Nanobody substitutions against a DUF3343 domain-containing protein

The target is a DUF3343 domain-containing protein from Aminiphilus, and the sequence shown may be one domain of it.

Target, numbered sequentially as shown: MPLTSVPWVYALFVTASDGMRLAAELKRRGTACTLCPTPRHLAKSCGLALRFAPEDEAAVRAAASSVAVEARYVREASEERGLAP

Starting nanobody, numbered the same way: QVQLQESGGGLVQPGGSLRLSCIASGRTSSIRTIGWFRQVPGKERTFVSGILWSDGATYYVNSVKGRFTISRDRAKNTVYLQMNSLKPEDTAVYYCAAGLKGQRRDYWGQGTQVTVSS

Co-folded model of the target and the binder:
């Protein structure tokens, strides 16, 4: 069973506005990301998170700095379907 | 510094449609974002869709893409959520939220109930 999948990084925000502002800046820069509901197992937040690939974290952090958005970054394990028996 | 008023919720059968409205008043010139969130009793409020006020860019969670459309009327300070192809799992209280320039909080409406049931 392959264990490889793209692990995700989530940016968590104090406000939903910050999350949308960062997403807009990343779109302008051409960096792939997805606004999504905050994953249930992550710390409480405004209910909005930004998901992106780990290799883009430096670009995401640079974009956040440029628009003065403070975020907390949490790396999550790769997607898994089922588990080792 | 901004008040939000939702309307348009109701009871609808699966496959049906509803259009929610969120009217903003107060310091509306400072609005940067409007978003829709939903909450099922006993669970956390979660993001559904949002719009960036400056350029109108729109955002959706995957579970509603192709079914829900967010739009705005800048002259009326109103944001709409057109909900089509409704499913029972869309049942929730829907809230709109505004983010304002220079504020470290979101402002929330009172919520409007959407119930999708046979």
């Amino acid at each position: 069973m392959p264990l490889t999948s793209v692990p995700w990084v989530y940016a968590l925000f104090v406000t939903a506005s910050d999350g949308m502002r960062l997403a807009a800046e990343l779109k302008r820069r051409g960096t792939a990301c997805t606004l999504c509901p905050t994953p249930r197992h992550l710390a409480k937040s405004c209910g909005l998170a930004l998901r992106f690939a780990p290799e883009d974290e430096a670009a995401v952090r640079a974009a956040a700095s440029s628009v003065a958005v403070e975020a907390r970054y949490v790396r999550e394990a790769s997607e898994e379907r089922g588990l080792a028996p | 510094q901004v008040q939000l008023q939702e309307s348009g919720g109701g009871l609808v059968q699966p496959g049906g449609s509803l259009r929610l409205s969120c009217i903003a008043s107060g310091r509306t010139s400072s609005i940067r974002t409007i978003g829709w969130f939903r909450q099922v009793p006993g669970k956390e409020r979660t993001f559904v869709s949002g719009i960036l006020w400056s350029d109108g860019a729109t955002y959706y969670v995957n579970s509603v893409k192709g079914r829900f459309t967010i739009s705005r009327d800048r002259a009326k300070n109103t944001v709409y959520l057109q909900m089509n192809s409704l499913k029972p799992e869309d049942t929730a209280v829907y809230y709109c939220a505004a983010g304002l320039k220079g504020q470290r909080r979101d402002y929330w409406g009172q919520g409007t109930q959407v119930t999708v049931s046979s």

All structures and binding effects described here are computed predictions, not experimental measurements.

The first variant carries G50R, in CDR2 of the nanobody, and is compared with the starting design, which serves as the reference. It is far less likely to bind, by the model. In the reference, Gly50 only grazes the target's Met20. With arginine there, the model no longer settles on a placement for the nanobody, so no new contacts can be read. A likely reason is size and charge: glycine has no side chain, while arginine brings a long, positive one to a spot beside a hydrophobic methionine. The reference stays as it is.

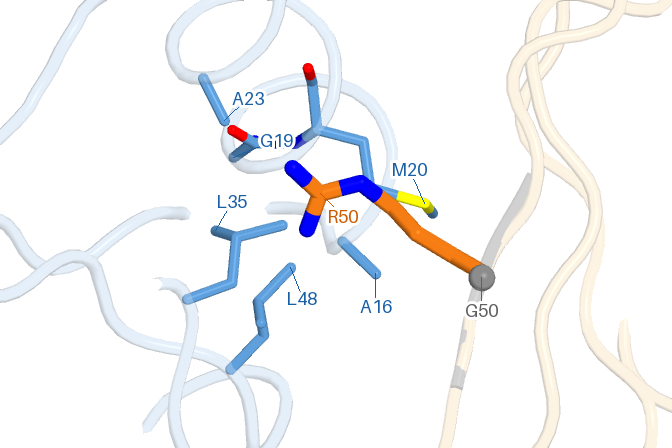
Close-up of G50R laid onto the earlier design's pose, with the old side chain in gray, the new one in orange and target residues including Met20, Ala23 and Leu35 in blue. Dashes in these pictures mark polar contacts in a single prediction; the text counts only contacts that most of the models share.

The second variant has the substitution R105K, in CDR3. By the model, it is about as likely to bind as the reference, which is kept. Arg105 makes only light contact with the target's Thr15, and Lys105 does the same. Both side chains are long and positively charged, so the exchange probably alters little that the target can sense. The result says that lysine is tolerated here; it does not say whether an uncharged residue would be.

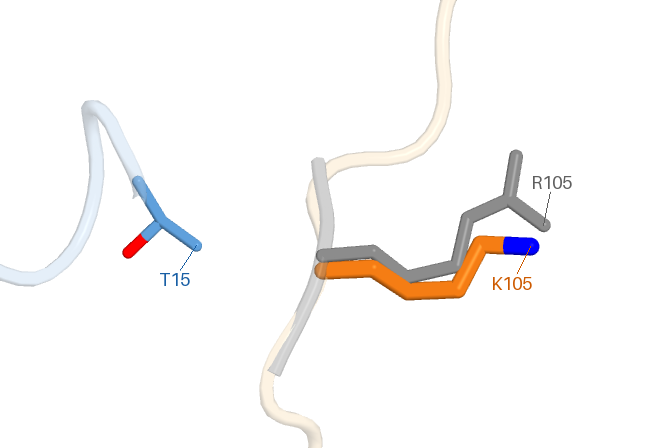
Close-up of R105K beside the target's Thr15.

Two substitutions come together in the next variant: S29G in CDR1 and Y59F in CDR2. The modelled interface improves, and this variant becomes the new reference. Position 29 has no steady contact with the target before or after. At position 59, tyrosine packs against the target's Ala23, Ala24 and Leu35, and its side chain hydrogen-bonds to the backbone of Ala24. Phenylalanine gives up that bond, keeps the packing and adds Met20. Phe37 of the nanobody loses its packing on the target's Gly47. Phenylalanine, lacking the polar hydroxyl, may simply suit these hydrophobic neighbors better, but the two substitutions are not separated, so neither can claim the gain.

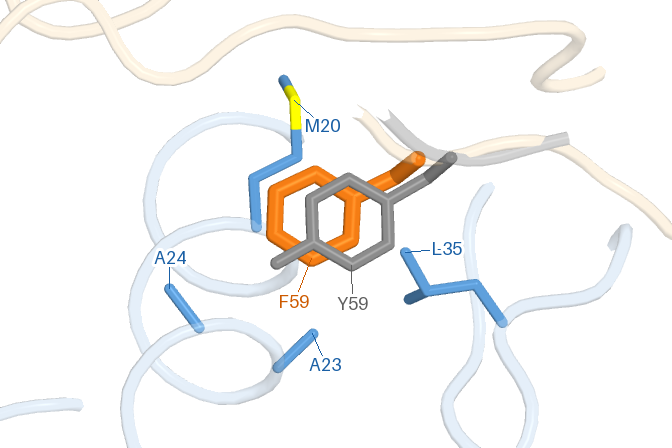
Close-up of Y59F with the target's Met20, Ala23, Ala24 and Leu35.

The following variant pairs R32H in CDR1 with D106Y in CDR3. It is far less likely to bind, by the model, and the reference does not change. Before the change, Arg32 packs on the target's Arg21 despite their like charges, while Asp106 packs on Thr15 and its side chain hydrogen-bonds to the backbone of Ala16. Afterwards the predicted placement is lost, and neither new residue has contacts that can be trusted. Tyrosine cannot supply the negative charge of aspartate and is much larger, which may be the trouble, though this pair alone cannot show which substitution does the damage.

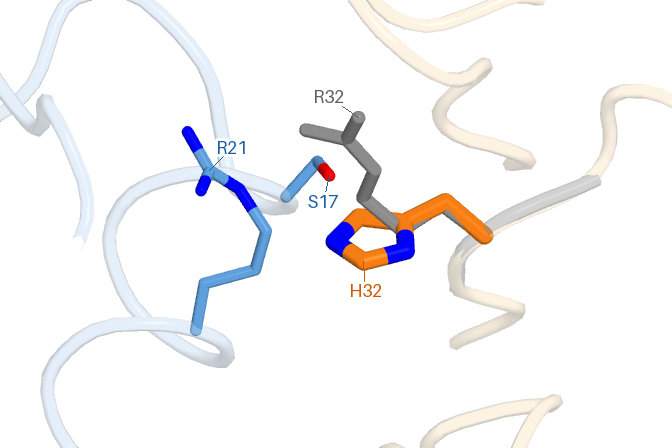
Close-up of R32H laid onto the earlier design's pose, near the target's Ser17 and Arg21.

D106K, again in CDR3, now stands alone. This variant too is far less likely to bind, by the model, and is not carried forward. The same Asp106 contacts are at stake: packing on the target's Thr15 and a side-chain hydrogen bond to the backbone of Ala16. Lysine reverses the charge and adds length, and the model again finds no dependable placement. Because nothing else changes, this result shows that replacing Asp106 can be enough to undo the predicted complex. It also makes D106Y a plausible culprit in the previous pair, without clearing R32H.

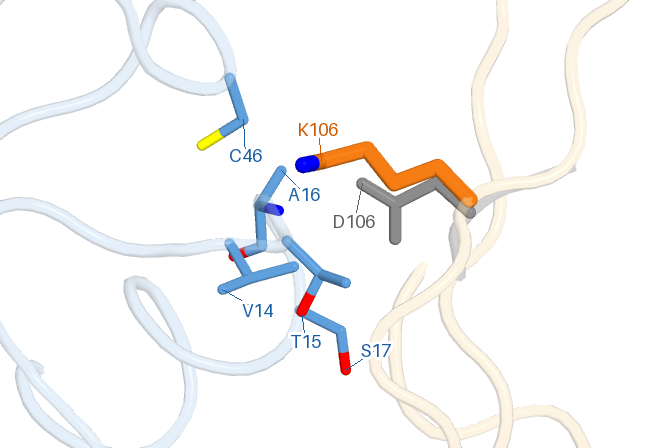
Close-up of D106K laid onto the earlier design's pose, near target residues including Thr15, Ala16 and Ser17.

Next come I31L in CDR1 and L52Y in CDR2, made together. The variant is more likely to bind, by the model, and takes over as the reference. Residue 31 has no steady contact with the target as either isoleucine or leucine. Leu52 only skims the target's Arg21 and Ala24, whereas Tyr52 packs on both. Elsewhere, Phe37 gains packing on Leu48, Phe59 gains packing on Lys27, and the backbone of Thr58 forms a hydrogen bond to Lys27. Tyrosine's larger aromatic side chain plausibly accounts for the fuller contact at position 52, but the improvement belongs to the pair.

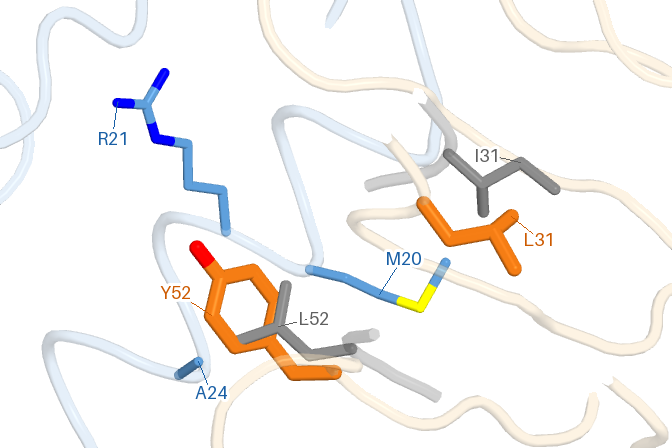
Close-up of L52Y and I31L with the target's Met20, Arg21 and Ala24.

The next variant replaces a charged CDR3 residue through R104P. Its predicted binding is essentially level with the reference, which remains in place. Arg104 forms a salt bridge with the target's Glu70; Pro104 cannot, and only brushes Thr15. Phe37 meanwhile regains packing on the target's Gly47. Losing a salt bridge without a clear penalty suggests that this one contributes little to the predicted binding, perhaps because charged groups at a surface are already well served by water.

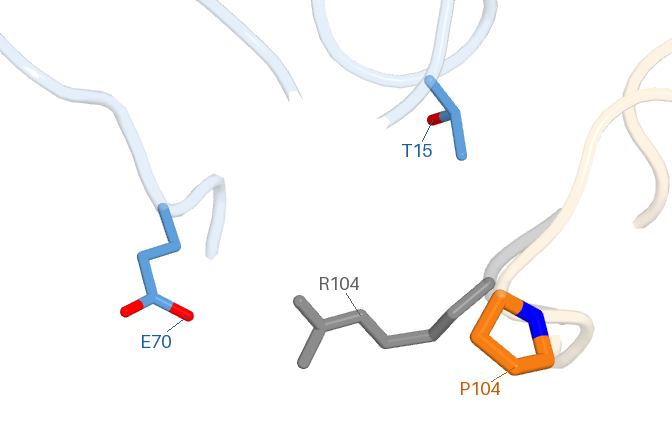
Close-up of R104P with the target's Thr15 and Glu70.

D106G returns to the CDR3 aspartate, with no other change. The modelled interface deteriorates severely, and the reference holds. Here Asp106 packs on the target's Thr15 and Ala16, and its side chain hydrogen-bonds to the backbone of both Ala16 and Ser17. Glycine has no side chain with which to do any of this, and the model loses its dependable placement. Together with D106K, this suggests that it is not enough to avoid a bulky or positive residue here: the predicted interface seems to need what aspartate itself provides.

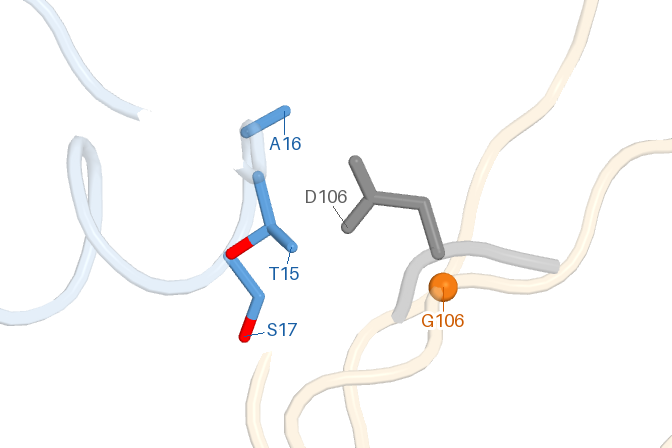
Close-up of D106G laid onto the earlier design's pose, near the target's Thr15, Ala16 and Ser17.

T33W, in CDR1, is the sole substitution in the next variant. The variant is more likely to bind, by the model, and becomes the reference. Thr33 packs on the target's Ser17 and Met20 and hydrogen-bonds to Ser17. Trp33 keeps all of that and adds packing on Ala16. Around it, Phe47 and Phe59 both gain packing on Met20, and the backbone of Arg104 forms a hydrogen bond to Thr15. A large aromatic side chain can cover more of this small, partly hydrophobic patch than threonine can, which is a reasonable explanation for the gain, and here the gain can be assigned to a single substitution.

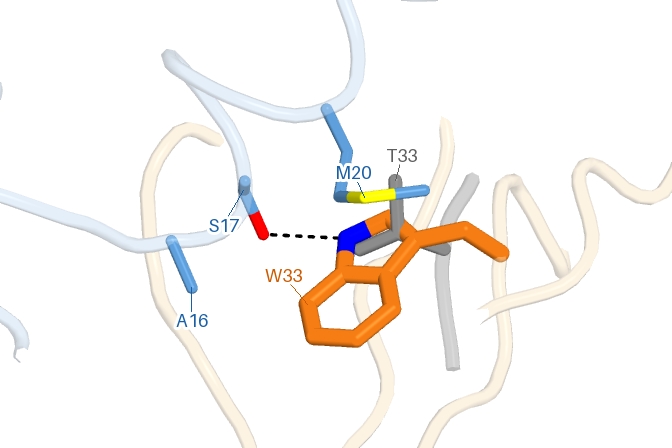
Close-up of T33W with the target's Ala16, Ser17 and Met20.

Q103S and R104P, neighbors in CDR3, are then combined. By the model, the variant is neither clearly better nor clearly worse, and the reference is retained. Residue 103 lightly touches the target's Ser17 and Arg21 as glutamine and as serine. Arg104 now packs on Asp18 and forms a salt bridge with it; proline loses both but keeps the backbone hydrogen bond to Thr15. As with Glu70 earlier, an opposite-charge pairing made by Arg104 can disappear with little predicted effect. The surviving backbone bond may help, since it does not rely on the arginine side chain.

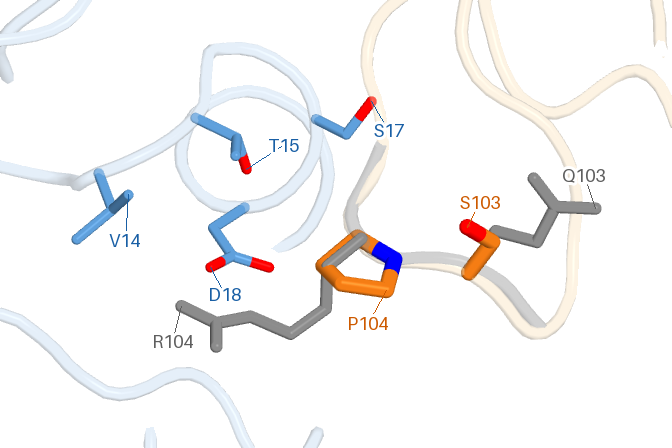
Close-up of R104P and Q103S with target residues including Thr15, Ser17 and Asp18.

The next variant joins W33S in CDR1 to D106G in CDR3. It is far less likely to bind, by the model, and the reference stands. Trp33 had packed on the target's Ala16, Ser17 and Met20 and hydrogen-bonded to Ser17. Asp106 had packed on Thr15 and Ala16, with hydrogen bonds to the backbones of Ala16 and Ser17 and a further one to Ser17. No dependable placement survives the double change. D106G alone already had this effect on an earlier reference, so the loss of the aspartate side chain may suffice; what W33S adds cannot be told.

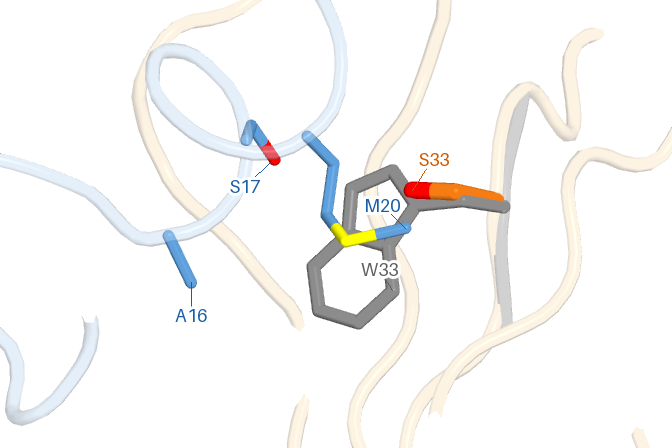
Close-up of W33S laid onto the earlier design's pose, near the target's Ala16, Ser17 and Met20.

D106S changes the same aspartate to a smaller polar residue, on its own. This variant is less likely to bind, by the model, though the decline is less drastic than with lysine or glycine, and it is not adopted. Ser106 keeps hydrogen bonds to Ser17 and its backbone, but loses the one to the backbone of Ala16 and the packing on Thr15 and Ala16. Serine is polar but shorter and uncharged, which fits a partial rather than complete replacement. This time the model still places the nanobody on the target.

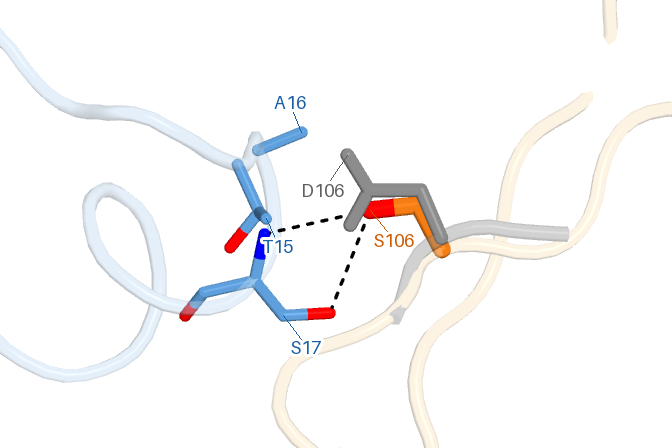
Close-up of D106S with the target's Thr15, Ala16 and Ser17.

W33Y in CDR1 and R104K in CDR3 come next as a pair. The predicted binding shows no meaningful change, so the reference carries on. Tyr33 packs on the target's Ala16, Ser17 and Met20 just as Trp33 does, but without the hydrogen bond to Ser17. Lys104 merely touches Thr15, losing the salt bridge to Asp18 and the backbone bond. Tyr52 gains packing on Met20, while Arg105 loses its backbone hydrogen bond to Ser17 and Asp106 loses one of its bonds to Ser17. Tyrosine is also large and aromatic, which may be why it serves at position 33.

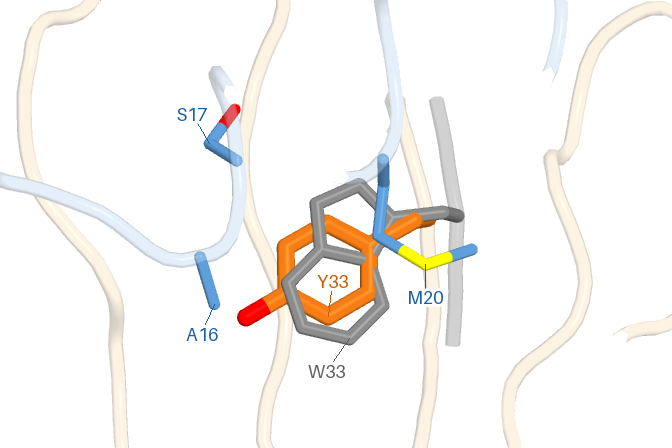
Close-up of W33Y with the target's Ala16, Ser17 and Met20.

The next variant combines F59Y in CDR2 with G99Y in CDR3. It is far less likely to bind, by the model, leaving the reference untouched. Phe59 had packed on the target's Met20, Ala23, Ala24, Lys27 and Leu35, and Gly99 had lightly touched Ser17. The predicted placement is lost. Tyrosine at 59 was present in the starting design, where it was compatible with a modelled complex, so suspicion falls more on G99Y, which puts a bulky side chain where there was none. That remains an inference, because G99Y is not seen alone.

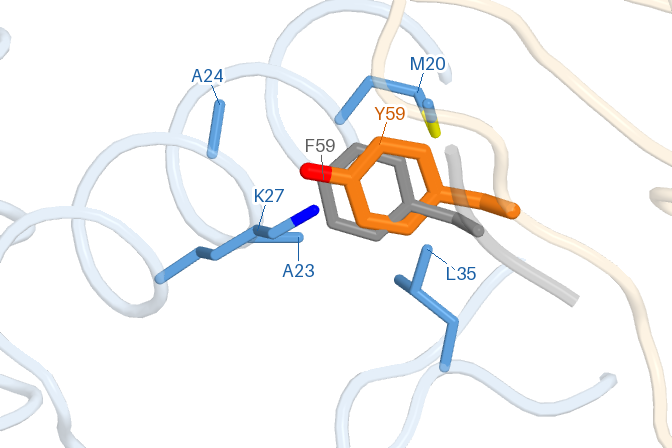
Close-up of F59Y with target residues including Met20, Ala23, Lys27 and Leu35.

A57Q in CDR2 and R105I in CDR3 are then made together. The modelled interface deteriorates badly, and the reference is kept. Ala57 had only a slight contact with the target's Lys27, and Arg105 contributed a hydrogen bond to Ser17 from its backbone, not its side chain. Neither contact obviously explains so large a loss. Isoleucine does remove the positive charge that the tolerated R105K had preserved, but the pairing leaves the cause open.

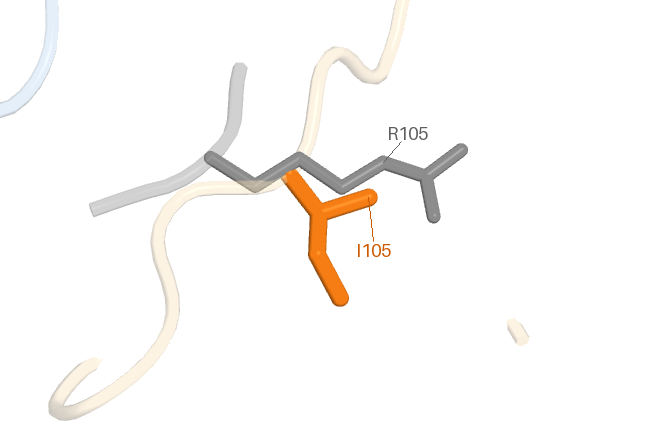
Close-up of R105I laid onto the earlier design's pose, where no target residue is close enough to be drawn.

Another pair follows: W33V in CDR1 and R105Y in CDR3. This variant is far less likely to bind, by the model, and changes nothing in the reference. Trp33's packing on the target's Ala16, Ser17 and Met20, its hydrogen bond to Ser17, and the backbone bond from Arg105 can no longer be relied on. Valine is smaller and not aromatic, so it would cover less of the patch. Yet threonine, also small, was workable at position 33 earlier, so W33V is not an obvious full explanation, and R105Y may share the blame.

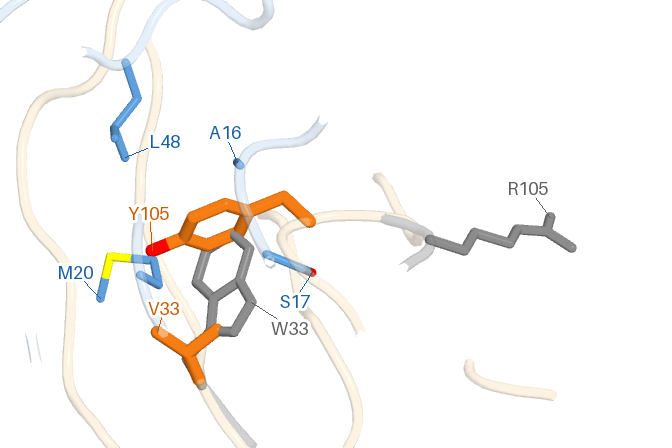
Close-up of W33V and R105Y laid onto the earlier design's pose, near the target's Ala16, Ser17, Met20 and Leu48.

R32M in CDR1 and R104Y in CDR3 remove two positive charges at once. By the model, the chance of binding is much the same, and the reference persists. Arg32 packs on the target's Arg21 with like charges close together; Met32 packs on Arg21 and Ser17 without that clash. Tyr104 gives up the contacts with Thr15 and Asp18, including the salt bridge, and packs on Arg21 instead. Relief of like charge at one position may offset lost attraction at the other, but the contacts cannot prove such a balance.

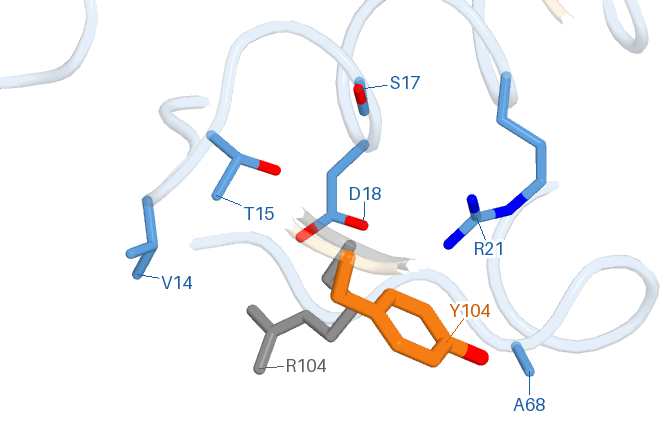
Close-up of R104Y with target residues including Thr15, Asp18 and Arg21.

The next variant holds R32Q in CDR1 and T58S in CDR2. It performs on a par with the reference in the predictions and does not displace it. Gln32 makes only light contact with the target's Ser17 and Arg21, so it sheds both the like charge and the packing that Arg32 had. Ser58 keeps the backbone hydrogen bond to Lys27, as might be expected of a bond that does not use the side chain. Position 32 again looks permissive.

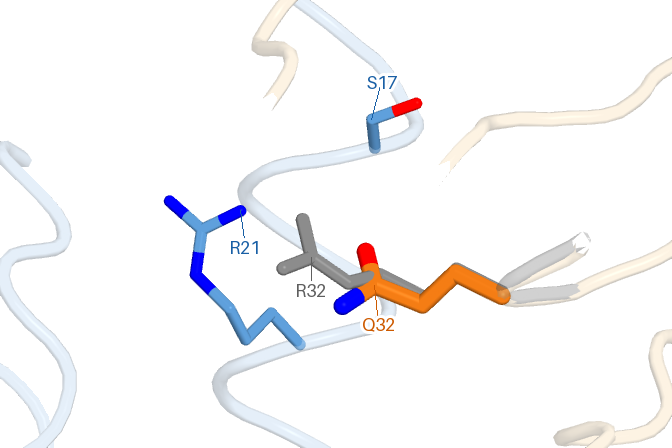
Close-up of R32Q with the target's Ser17 and Arg21.

Y52L and F59Y, both in CDR2, form another pair. The modelled interface neither improves nor deteriorates noticeably, and the reference is again retained. Leu52 still packs on the target's Ala24 but loses Arg21. Tyr59 keeps Met20, Ala23 and Leu35 but loses Ala24 and Lys27. Ala57 gains packing on Lys27, while Phe47 loses Met20 and the backbone bond from Thr58 to Lys27 disappears. Leucine and tyrosine can both still offer hydrophobic surface, which may explain the tolerance. The result also cautions against treating Tyr52 or Phe59 as indispensable, even though each arrived with an improvement.

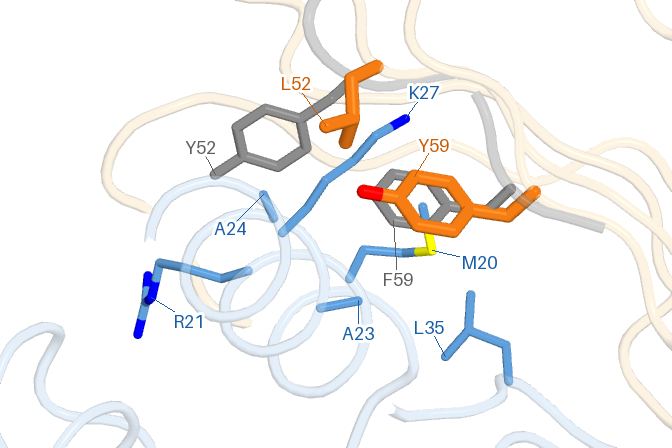
Close-up of F59Y and Y52L with target residues including Met20, Arg21, Ala24 and Lys27.

The best design overall is therefore the reference set by T33W, which also carries S29G, Y59F, I31L and L52Y. It is far more likely to bind than the starting design, by the model.

Best design: QVQLQESGGGLVQPGGSLRLSCIASGRTGSLRWIGWFRQVPGKERTFVSGIYWSDGATFYVNSVKGRFTISRDRAKNTVYLQMNSLKPEDTAVYYCAAGLKGQRRDYWGQGTQVTVSS

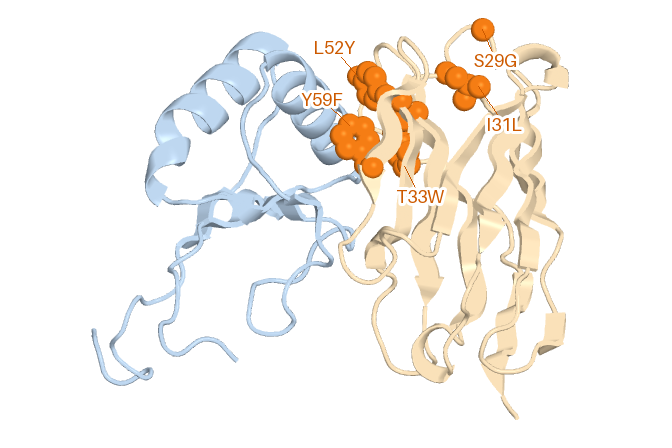
The whole final complex, with the target in pale blue, the nanobody in pale orange and the side chains that differ from the start as orange spheres.

What the predictions favor against this target is a nanobody that covers a compact, mostly hydrophobic surface and anchors one edge of it with an acid. Asp106 is the clearest requirement. It reaches the target's Thr15, Ala16 and Ser17, and every replacement tried lowers the predicted binding: serine plainly, glycine and lysine severely, and tyrosine severely in a pair. A short, negatively charged side chain that can accept hydrogen bonds is favored there.

Position 33 favors a large aromatic residue over Ala16, Ser17 and Met20. Tryptophan improves on threonine by itself, and tyrosine appears to hold that level; serine and valine appear only in failing pairs, so their own effects are unknown. Position 59 wants an aromatic ring against Met20, Ala23 and Leu35, with phenylalanine or tyrosine both workable. Position 52 accepts tyrosine or leucine near Ala24. Around them, the unvaried framework residues Phe37, Phe47 and Val61 pack on the target's Ala16, Leu35, Cys36, Pro37, Gly47 and Leu48, and are sensibly left alone.

Charge at the rim matters less. Arg104 can lose its salt bridges, and Arg32 can become glutamine or methionine, without a clear predicted cost. Arg105 tolerates lysine, while isoleucine and tyrosine there appear only in failing pairs, so keeping a positive charge is the cautious choice. The predictions advise against arginine at Gly50, and urge caution with tyrosine at Gly99 and glutamine at Ala57, whose separate effects remain unresolved.